Sequence changes in an antibody Fv designed against a bacterial DUF3848 domain-containing protein

The target is a bacterial DUF3848 domain-containing protein: MNNFREVTDDIIKEWLEFREETAFCNMTPQDKKYCIYFDELAEKIMNNVPKQNKKYVQKQLDQLDKNFMDYLSYWNEKYYRNGFVDGSQLVMGCSEK

The starting Fv is: VH: QVQLQESGPGLVKPSETLSLTCTVSGFFIPDGWRHWVRQAPGKGLEWLGVIKPSGDTYYNTPFTSRLTISVDTSKNQFSLKLSSVTAADTAVYYCARSQLFIFNHWGQGTLVTVSS VL: EIVLTQSPDFQSVTPKEKVTITCRASQSDDILVHWYQQKPDQSPKLLIKHDDTLESGIPSRFSGSGSGTDFTLTINSLEAEDAATYYCQQTLSYPATFGQGTKLEIK

Co-folded model of the target and the binder:
């Protein structure tokens, strides 16, 4: 039998994947105030890079993007899982009367 | 994971305006650029234009007088309007999102036929 | 505008053979080329970015290279599921452009 943590991790992972395919991920006007403009900045950088350096700089920008995306993905999932577990424990504590 | 889906009429009369909407969902990072690409039956991919998060647009040269790309940020949608269409505008129309200039997310495509 | 010209337009290939598709840019070596696979009735799928970088989840039998105005997609040991149309693309010089495509069929 899987322990509680293993079962909870699987359920939360599946739930998060489901939620990301719904309106949950639609941006509100408030959310759009916190946009990142990485591609626009990358365009400005590339437009000022000499020809012989363009491939190198583009590959470095790809590495930065990957590092940032991996960082966001890890921490977003971690916070979501911890919030889900904490909320579930609070509800169970309240229902013990 | 970003998902894109095109919607709009599949049949448009000659000389009228072709109008399509792309709905974006499953979004974590809002920094991608939004493109329209089309593919005539049995033909290759043709880039139409882009709208950036800033609202700035760039249209491919043959379309500069007929094409409008716009965004509705409140609905996470962007749209295509192509005026004065002819049979030559019959194609599968794709919306796409680019990240660092790479088109890594594509809609499923929608066929638009220009016919009387 | 940078025109990308692919060669060949069409190729019928036996499984497990090596396939080479070329893409030639009309101007200068200051661009990077990306490769997409499109199967019938499907959207294009990214294979190779920036000349030679394999996209995550793409089989290692796919590889890319580029020098000057000449760019190449190689499929080592072709598989049946590789039957598709392949496109090169550049996006660093506006307007963004695609090659005309190369259709691969399996004998």
């Amino acid at each position: 039998m899987n322990n509680f943590r293993e079962v909870t991790d699987d359920i939360i992972k599946e739930w998060l994947e489901f939620r990301e395919e719904t309106a949950f991920c639609n941006m509100t006007p408030q959310d759009k105030k916190y946009c990142i403009y990485f591609d626009e900045l990358a365009e400005k950088i590339m437009n000022n890079v000499p020809k012989q350096n363009k491939k190198y700089v583009q590959k470095q920008l790809d590495q930065l993007d990957k590092n940032f995306m991996d960082y966001l993905s890890y921490w977003n999932e971690k916070y979501y899982r911890n919030g889900f577990v904490d909320g579930s424990q609070l509800v169970m504590g309240c229902s013990e009367k | 994971q970003v998902q894109l889906q095109e919607s709009g009429p599949g049949l448009v009369k000659p000389s009228e305006t072709l109008s399509l909407t792309c709905t974006v969902s499953g979004f974590f990072i809002p920094d991608g650029w939004r493109h329209w690409v089309r593919q005539a039956p049995g033909k290759g991919l043709e880039w139409l234009g882009v709208i950036k998060p800033s609202g700035d647009t760039y249209y491919n040269t043959p379309f500069t007088s007929r094409l409008t790309i716009s965004v509705d940020t409140s609905k996470n949608q962007f749209s295509l309007k192509l005026s004065s269409v002819t049979a030559a505008d019959t194609a599968v129309y794709y919306c796409a999102r680019s990240q660092l200039f790479i088109f890594n997310h594509w809609g499923q495509g929608t066929l638009v036929t220009v016919s009387s | 505008e940078i025109v990308l010209t692919q060669s060949p337009d069409f190729q019928s290939v036996t499984p497990k053979e090596k396939v080479t598709i070329t893409c030639r840019a009309s101007q200068s070596d200051d661009i990077l080329v990306h490769w997409y696979q499109q199967k019938p009735d499907q959207s294009p799928k990214l294979l190779i970015k920036h000349d030679d970088t394999l996209e995550s989840g793409i089989p290692s039998r796919f590889s890319g290279s580029g020098s000057g105005t000449d760019f190449t997609l190689t499929i080592n040991s072709l598989e049946a599921e590789d039957a598709a149309t392949y496109y090169c693309q550049q996006t660093l010089s506006y307007p963004a452009t695609f090659g005309q495509g190369t259709k691969l069929e399996i004998k």

All structures are models, and every effect on binding described here comes from a computed interface score rather than from an experiment.

Round 1 makes the change VL D30->E (numbering is sequential along each chain). This CDR-L1 aspartate rests against target K51 and K54. Predicted binding is essentially unchanged, and the starting design remains the baseline. The longer glutamate keeps the negative charge but contacts only K51.

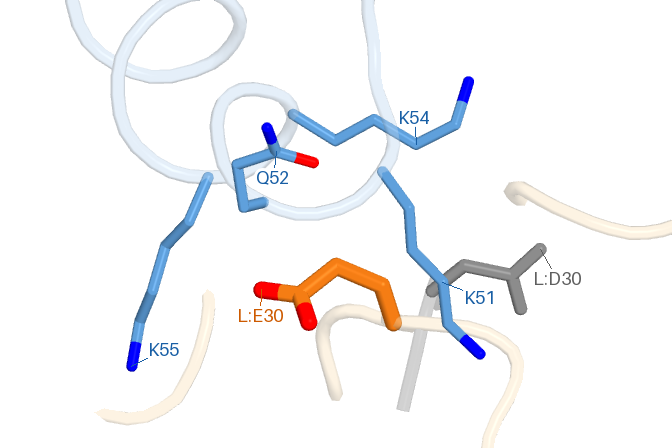
VL D30->E near target K51 and K54, with the old side chain gray, the new one orange and target residues blue. Throughout, dashed lines are the polar contacts of just the one model drawn; the text counts only contacts that most of the models share.

Round 2 combines VH F28->D in CDR-H1 with VL D51->K in CDR-L2. F28 grazes target N76, while D51 forms a salt bridge with target K55. The result is a large predicted loss, and both changes are dropped. The variant cannot be placed reliably, but a lysine facing K55 would plausibly turn attraction into repulsion. The VH change may also contribute.

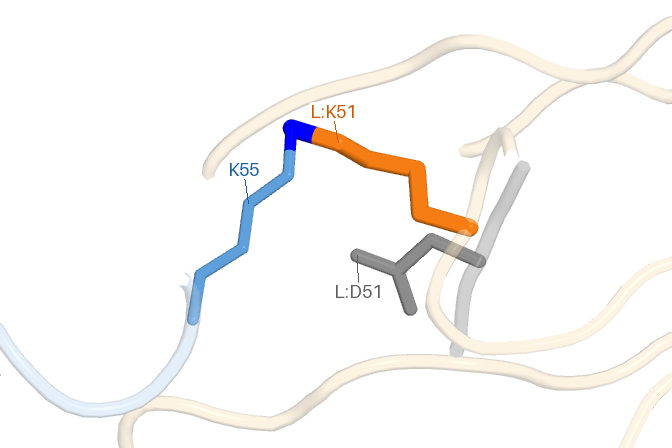
VL D51->K beside target K55.

Round 3 tries VL D30->W, replacing the aspartate that meets target K51 and K54. The variant ranks level with the baseline and is not kept. Tryptophan lies against both lysines, suggesting that a negative charge is dispensable here.

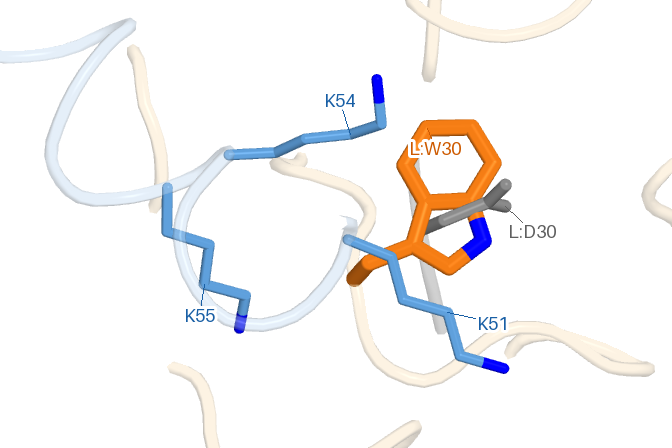
VL D30->W with target K51, K54 and K55.

Round 4 pairs VH G26->L in CDR-H1 with VL D30->E. G26 shares a backbone hydrogen bond with target E20, and D30 touches target K51 and K54. The score hardly moves, so the baseline stands. L26 loses the bond and only brushes target C25, while E30 meets target K51 and Q52. VH F27 gains contact with C25, perhaps offsetting packing lost at VH D31 and VL D51.

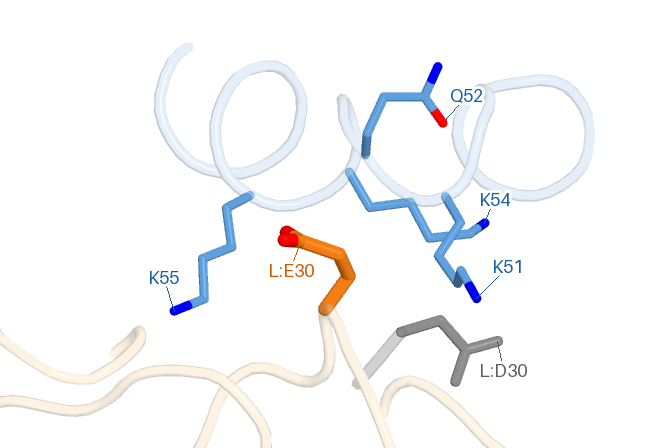
VL D30->E with target K51, Q52, K54 and K55.

Round 5 introduces VL K49->N at a framework position in marginal contact with target D62. No effect on affinity is expected, and the change is set aside. Asparagine only skims target D62 and K66. VH W33 loses its packing and VH S54 a hydrogen bond with target E40, at no evident cost.

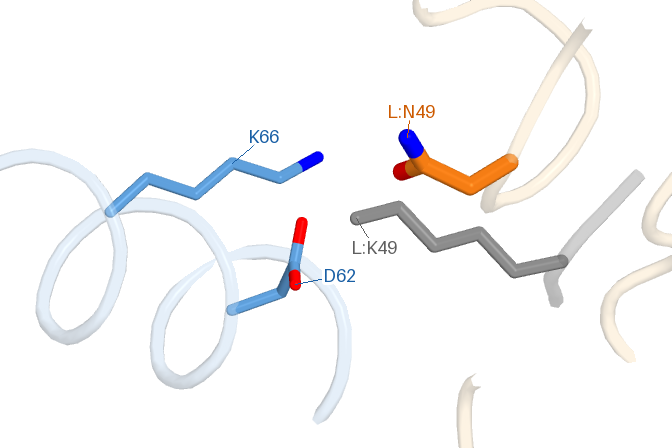
VL K49->N near target D62 and K66.

Round 6 joins VH F28->Y to VL H50->K in CDR-L2. F28 lightly touches target N76, and H50 lies against target Q58 and D62, hydrogen bonding to the latter. The pair ranks lower and is discarded. No dependable model of the complex emerges. A flexible lysine may fail to reproduce the fit of the histidine ring despite its complementary charge, but the tyrosine could also be responsible.

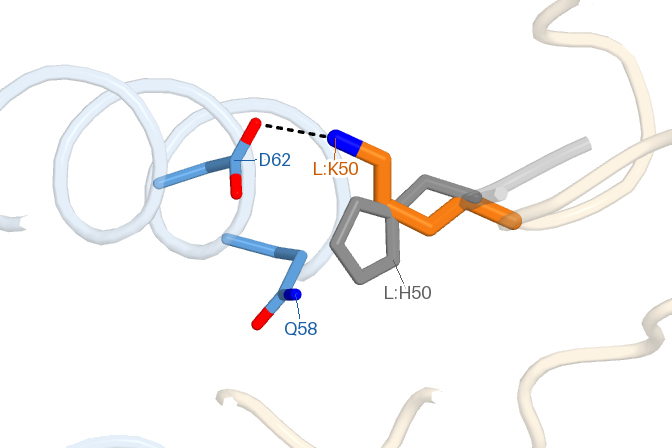
VL H50->K with target Q58 and D62.

Round 7 makes VH F28->S and VH D31->G in CDR-H1. F28 grazes target N76, while D31 contacts target I36 and sits near the similarly charged target D65. Predicted binding stays about the same, and neither change is retained. S28 has no stable contact, and G31 only just reaches target I36 and D39. Relief of repulsion may be balanced by lost packing.

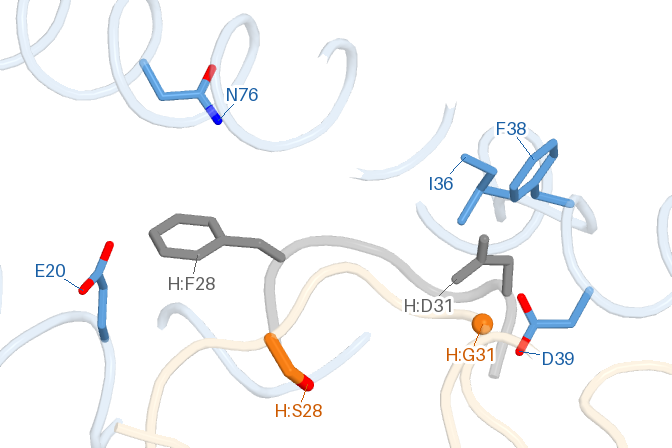
VH D31->G and F28->S with target I36, D39 and N76.

Round 8 tests VH S98->R in CDR-H3 with VL D52->Y in CDR-L2. S98 is at the edge of contact with target D39, and D52 forms a salt bridge with target K59. Together the changes are expected to reduce affinity and are rejected. The new geometry is uncertain. Tyrosine cannot keep the salt bridge and arginine may crowd the loop, so either could explain the result.

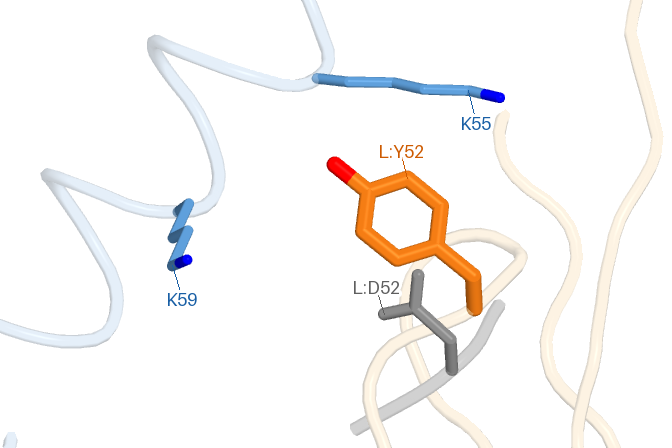
VL D52->Y near target K55 and K59.

Round 9 alters CDR-H3 with VH Q99->Y and VH F101->M. Q99 hydrogen bonds to target D65, and F101 sits against target A42, E43 and Q58. The variant is inferior by the score, leaving the baseline in place. Its contacts cannot be assigned with confidence, but losing the glutamine's bond or the ring's fit against helical residues is a plausible cause.

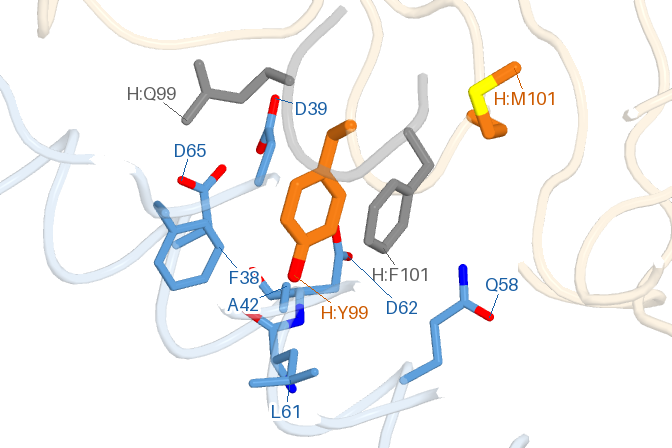
VH Q99->Y and F101->M with target A42, Q58 and D65.

Round 10 couples VH K52->A in CDR-H2 with VL D29->Y in CDR-L1. K52 forms a salt bridge with target E43, whereas D29 scarcely reaches target K51. Predicted binding is weaker, and the pair is dropped. Removal of the salt bridge is a reasonable explanation, although there is no reliable structure and neither change is tested alone.

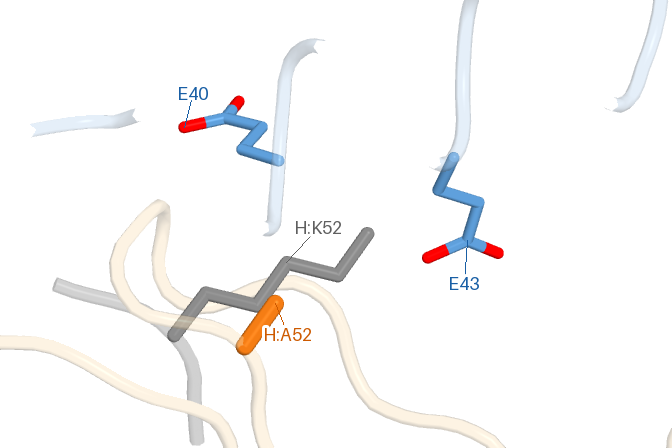
VH K52->A near target E40 and E43.

Round 11 makes VH P53->E in CDR-H2, where proline leans on target Y37. This gives a predicted gain and becomes the baseline. E53 contacts target Y37, D39 and E40 and hydrogen bonds to the backbone of the last two. Its own backbone also bonds to E40, as a proline nitrogen could not. These bonds appear to outweigh repulsion from the two acidic side chains. Elsewhere, VH D31 reaches target M69, and the VH L100 backbone bonds to target Q58.

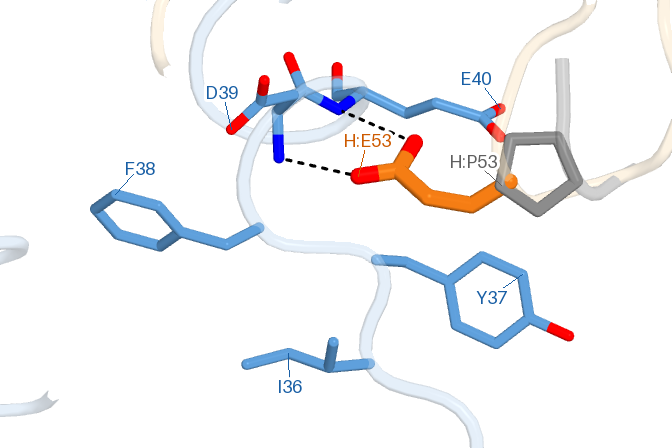
VH P53->E with target Y37, F38, D39 and E40.

Round 12 combines VH S54->N in CDR-H2 with VL D51->Y. S54 bonds to target E40 through both backbone and side chain, and D51 pairs with target K55. The variant ranks about equal to the baseline and is not adopted. N54 keeps the backbone bond and lies against target Y37 and E40, while VH W33 gains a bond to E40 and VH E53 loses one. Y51 still touches K55, so packing may compensate for the missing salt bridge.

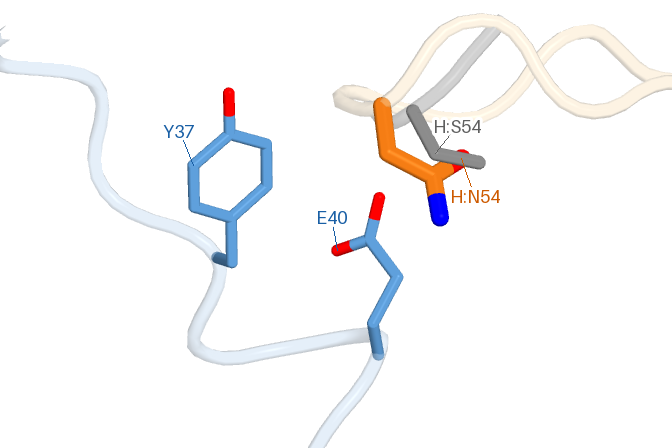
VH S54->N beside target Y37 and E40.

Round 13 tries VL L32->I in CDR-L1, where leucine contacts target K55 and Q58. The change is neutral by the score, and the baseline stays. Isoleucine, of equal size and similar hydrophobicity, meets the same residues, although VL H50 loses its hydrogen bond to target D62.

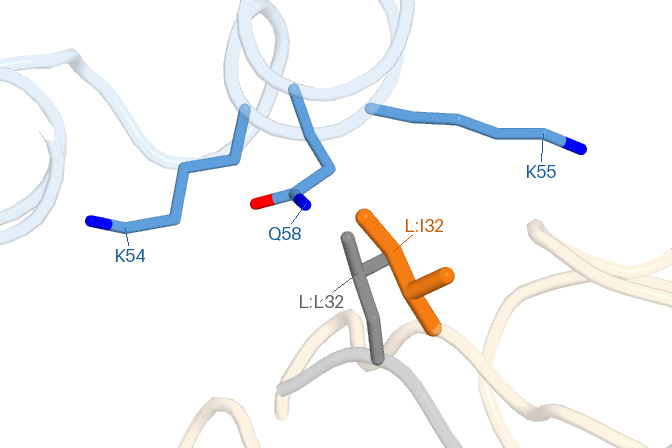
VL L32->I with target K54, K55 and Q58.

Round 14 pairs VH F28->P with VL L32->I. In this baseline F28 rests on target C25 and N76, and L32 on target K55 and Q58. Predicted binding is little altered, and neither change is carried forward. P28 only brushes target E20 and C25, while I32 keeps the leucine's partners. New framework contacts, VH S25 with target E21 and VH N76 with target C25, may offset hydrogen bonds lost by VL H50 and VL Y94.

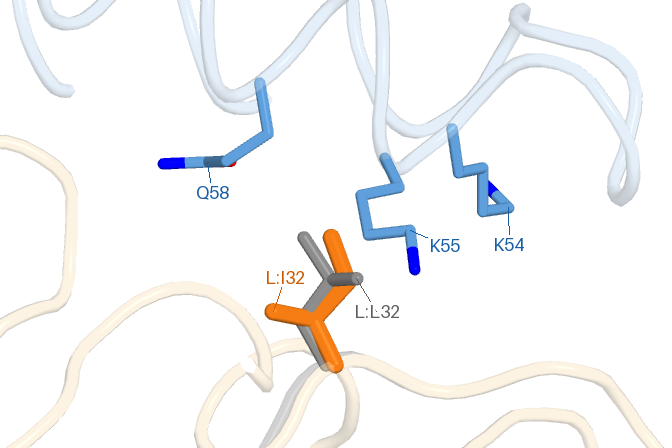
VL L32->I beside target K55 and Q58.

Round 15 makes VH P30->N and VH D31->I in CDR-H1. P30 touches target M27, and D31 touches target M69 while lying near target D65. The pair ranks higher and becomes the baseline. N30 retains the M27 contact, I31 packs against target I36 and M69, and VH S25, F27 and N76 gain contacts with target E21, F24 and C25, respectively. Isoleucine plausibly both removes repulsion and supplies nonpolar surface that the glycine of round 7 lacks. Replacing the proline may also let the loop settle differently, so the credit cannot be divided.

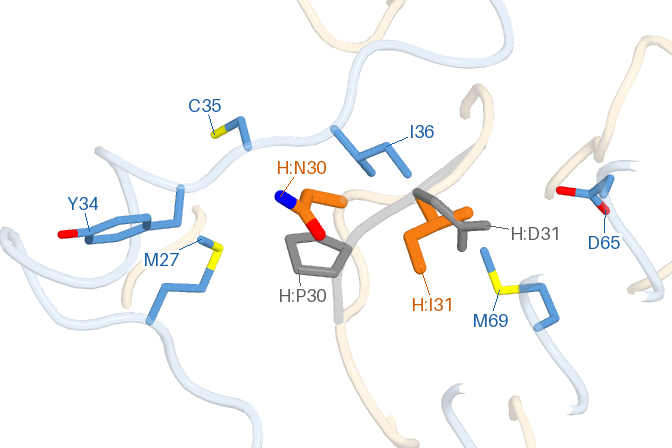
VH D31->I and P30->N with target M27, I36, D65 and M69.

Round 16 combines VH L100->V in CDR-H3 with VL L32->I. L100 contacts target F38, D39, L61, D62 and D65, and its backbone bonds to target D39 and Q58. L32 lies against target K55 and Q58. Predicted binding is stronger, and both changes are kept. V100 retains the packing on F38, L61, D62 and D65 and the bond to D39, and I32 keeps the same partners. VH E53 gains a bond to the target F38 backbone, VL K49 a salt bridge with target D62, and VL L92 contact with target K54, while VL H50 and Y94 lose hydrogen bonds. Because L32->I alone is neutral on an earlier baseline, valine is the likelier cause, perhaps letting the Fv sit closer.

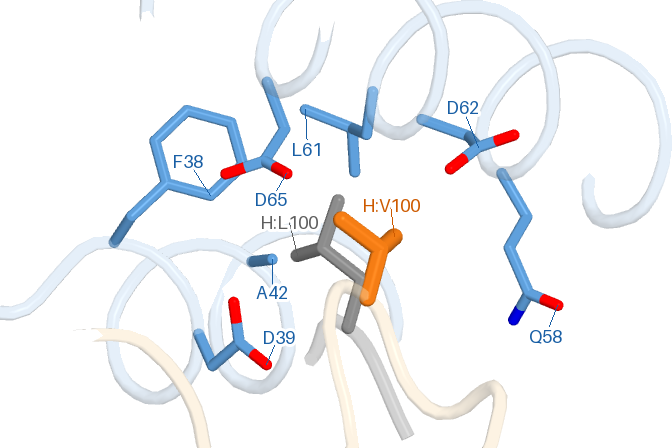
VH L100->V with target F38, D39, L61, D62 and D65.

The best design carries VH P30->N, D31->I, P53->E and L100->V together with VL L32->I. It ranks far higher than the start, and its interface is predicted with moderate confidence. Its sequence is: VH: QVQLQESGPGLVKPSETLSLTCTVSGFFINIGWRHWVRQAPGKGLEWLGVIKESGDTYYNTPFTSRLTISVDTSKNQFSLKLSSVTAADTAVYYCARSQVFIFNHWGQGTLVTVSS VL: EIVLTQSPDFQSVTPKEKVTITCRASQSDDIIVHWYQQKPDQSPKLLIKHDDTLESGIPSRFSGSGSGTDFTLTINSLEAEDAATYYCQQTLSYPATFGQGTKLEIK

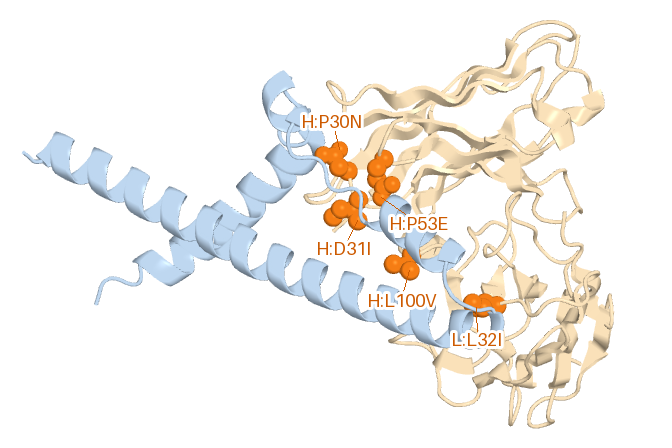
The final complex, with the target pale blue, the Fv pale orange and side chains that differ from the start as orange spheres.

The predictions favor a binder that combines backbone hydrogen bonds with compact nonpolar packing. In CDR-H2 they favor glutamate at VH 53, bonding to the backbone of target F38 to E40, beside a lysine at VH 52 that pairs with target E43. In CDR-H3 they favor a small branched residue at VH 100 against target F38 and L61, flanked by a hydrogen bond donor at VH 99 for target D65 and an aromatic ring at VH 101. In CDR-H1 they favor asparagine at VH 30 together with a hydrophobic residue at VH 31, near target M27 and M69. Acidic residues at VL 51 and 52 complement target K55 and K59, whereas VL 30 and VH 28 tolerate several side chains, and VL 32 accepts leucine or isoleucine.

The predictions argue against lysine at VL 50 or 51, arginine at VH 98, removing the charge at VH 52 or VL 52, and replacing VH Q99 and F101 together, although each of these cautions rests on changes made in pairs.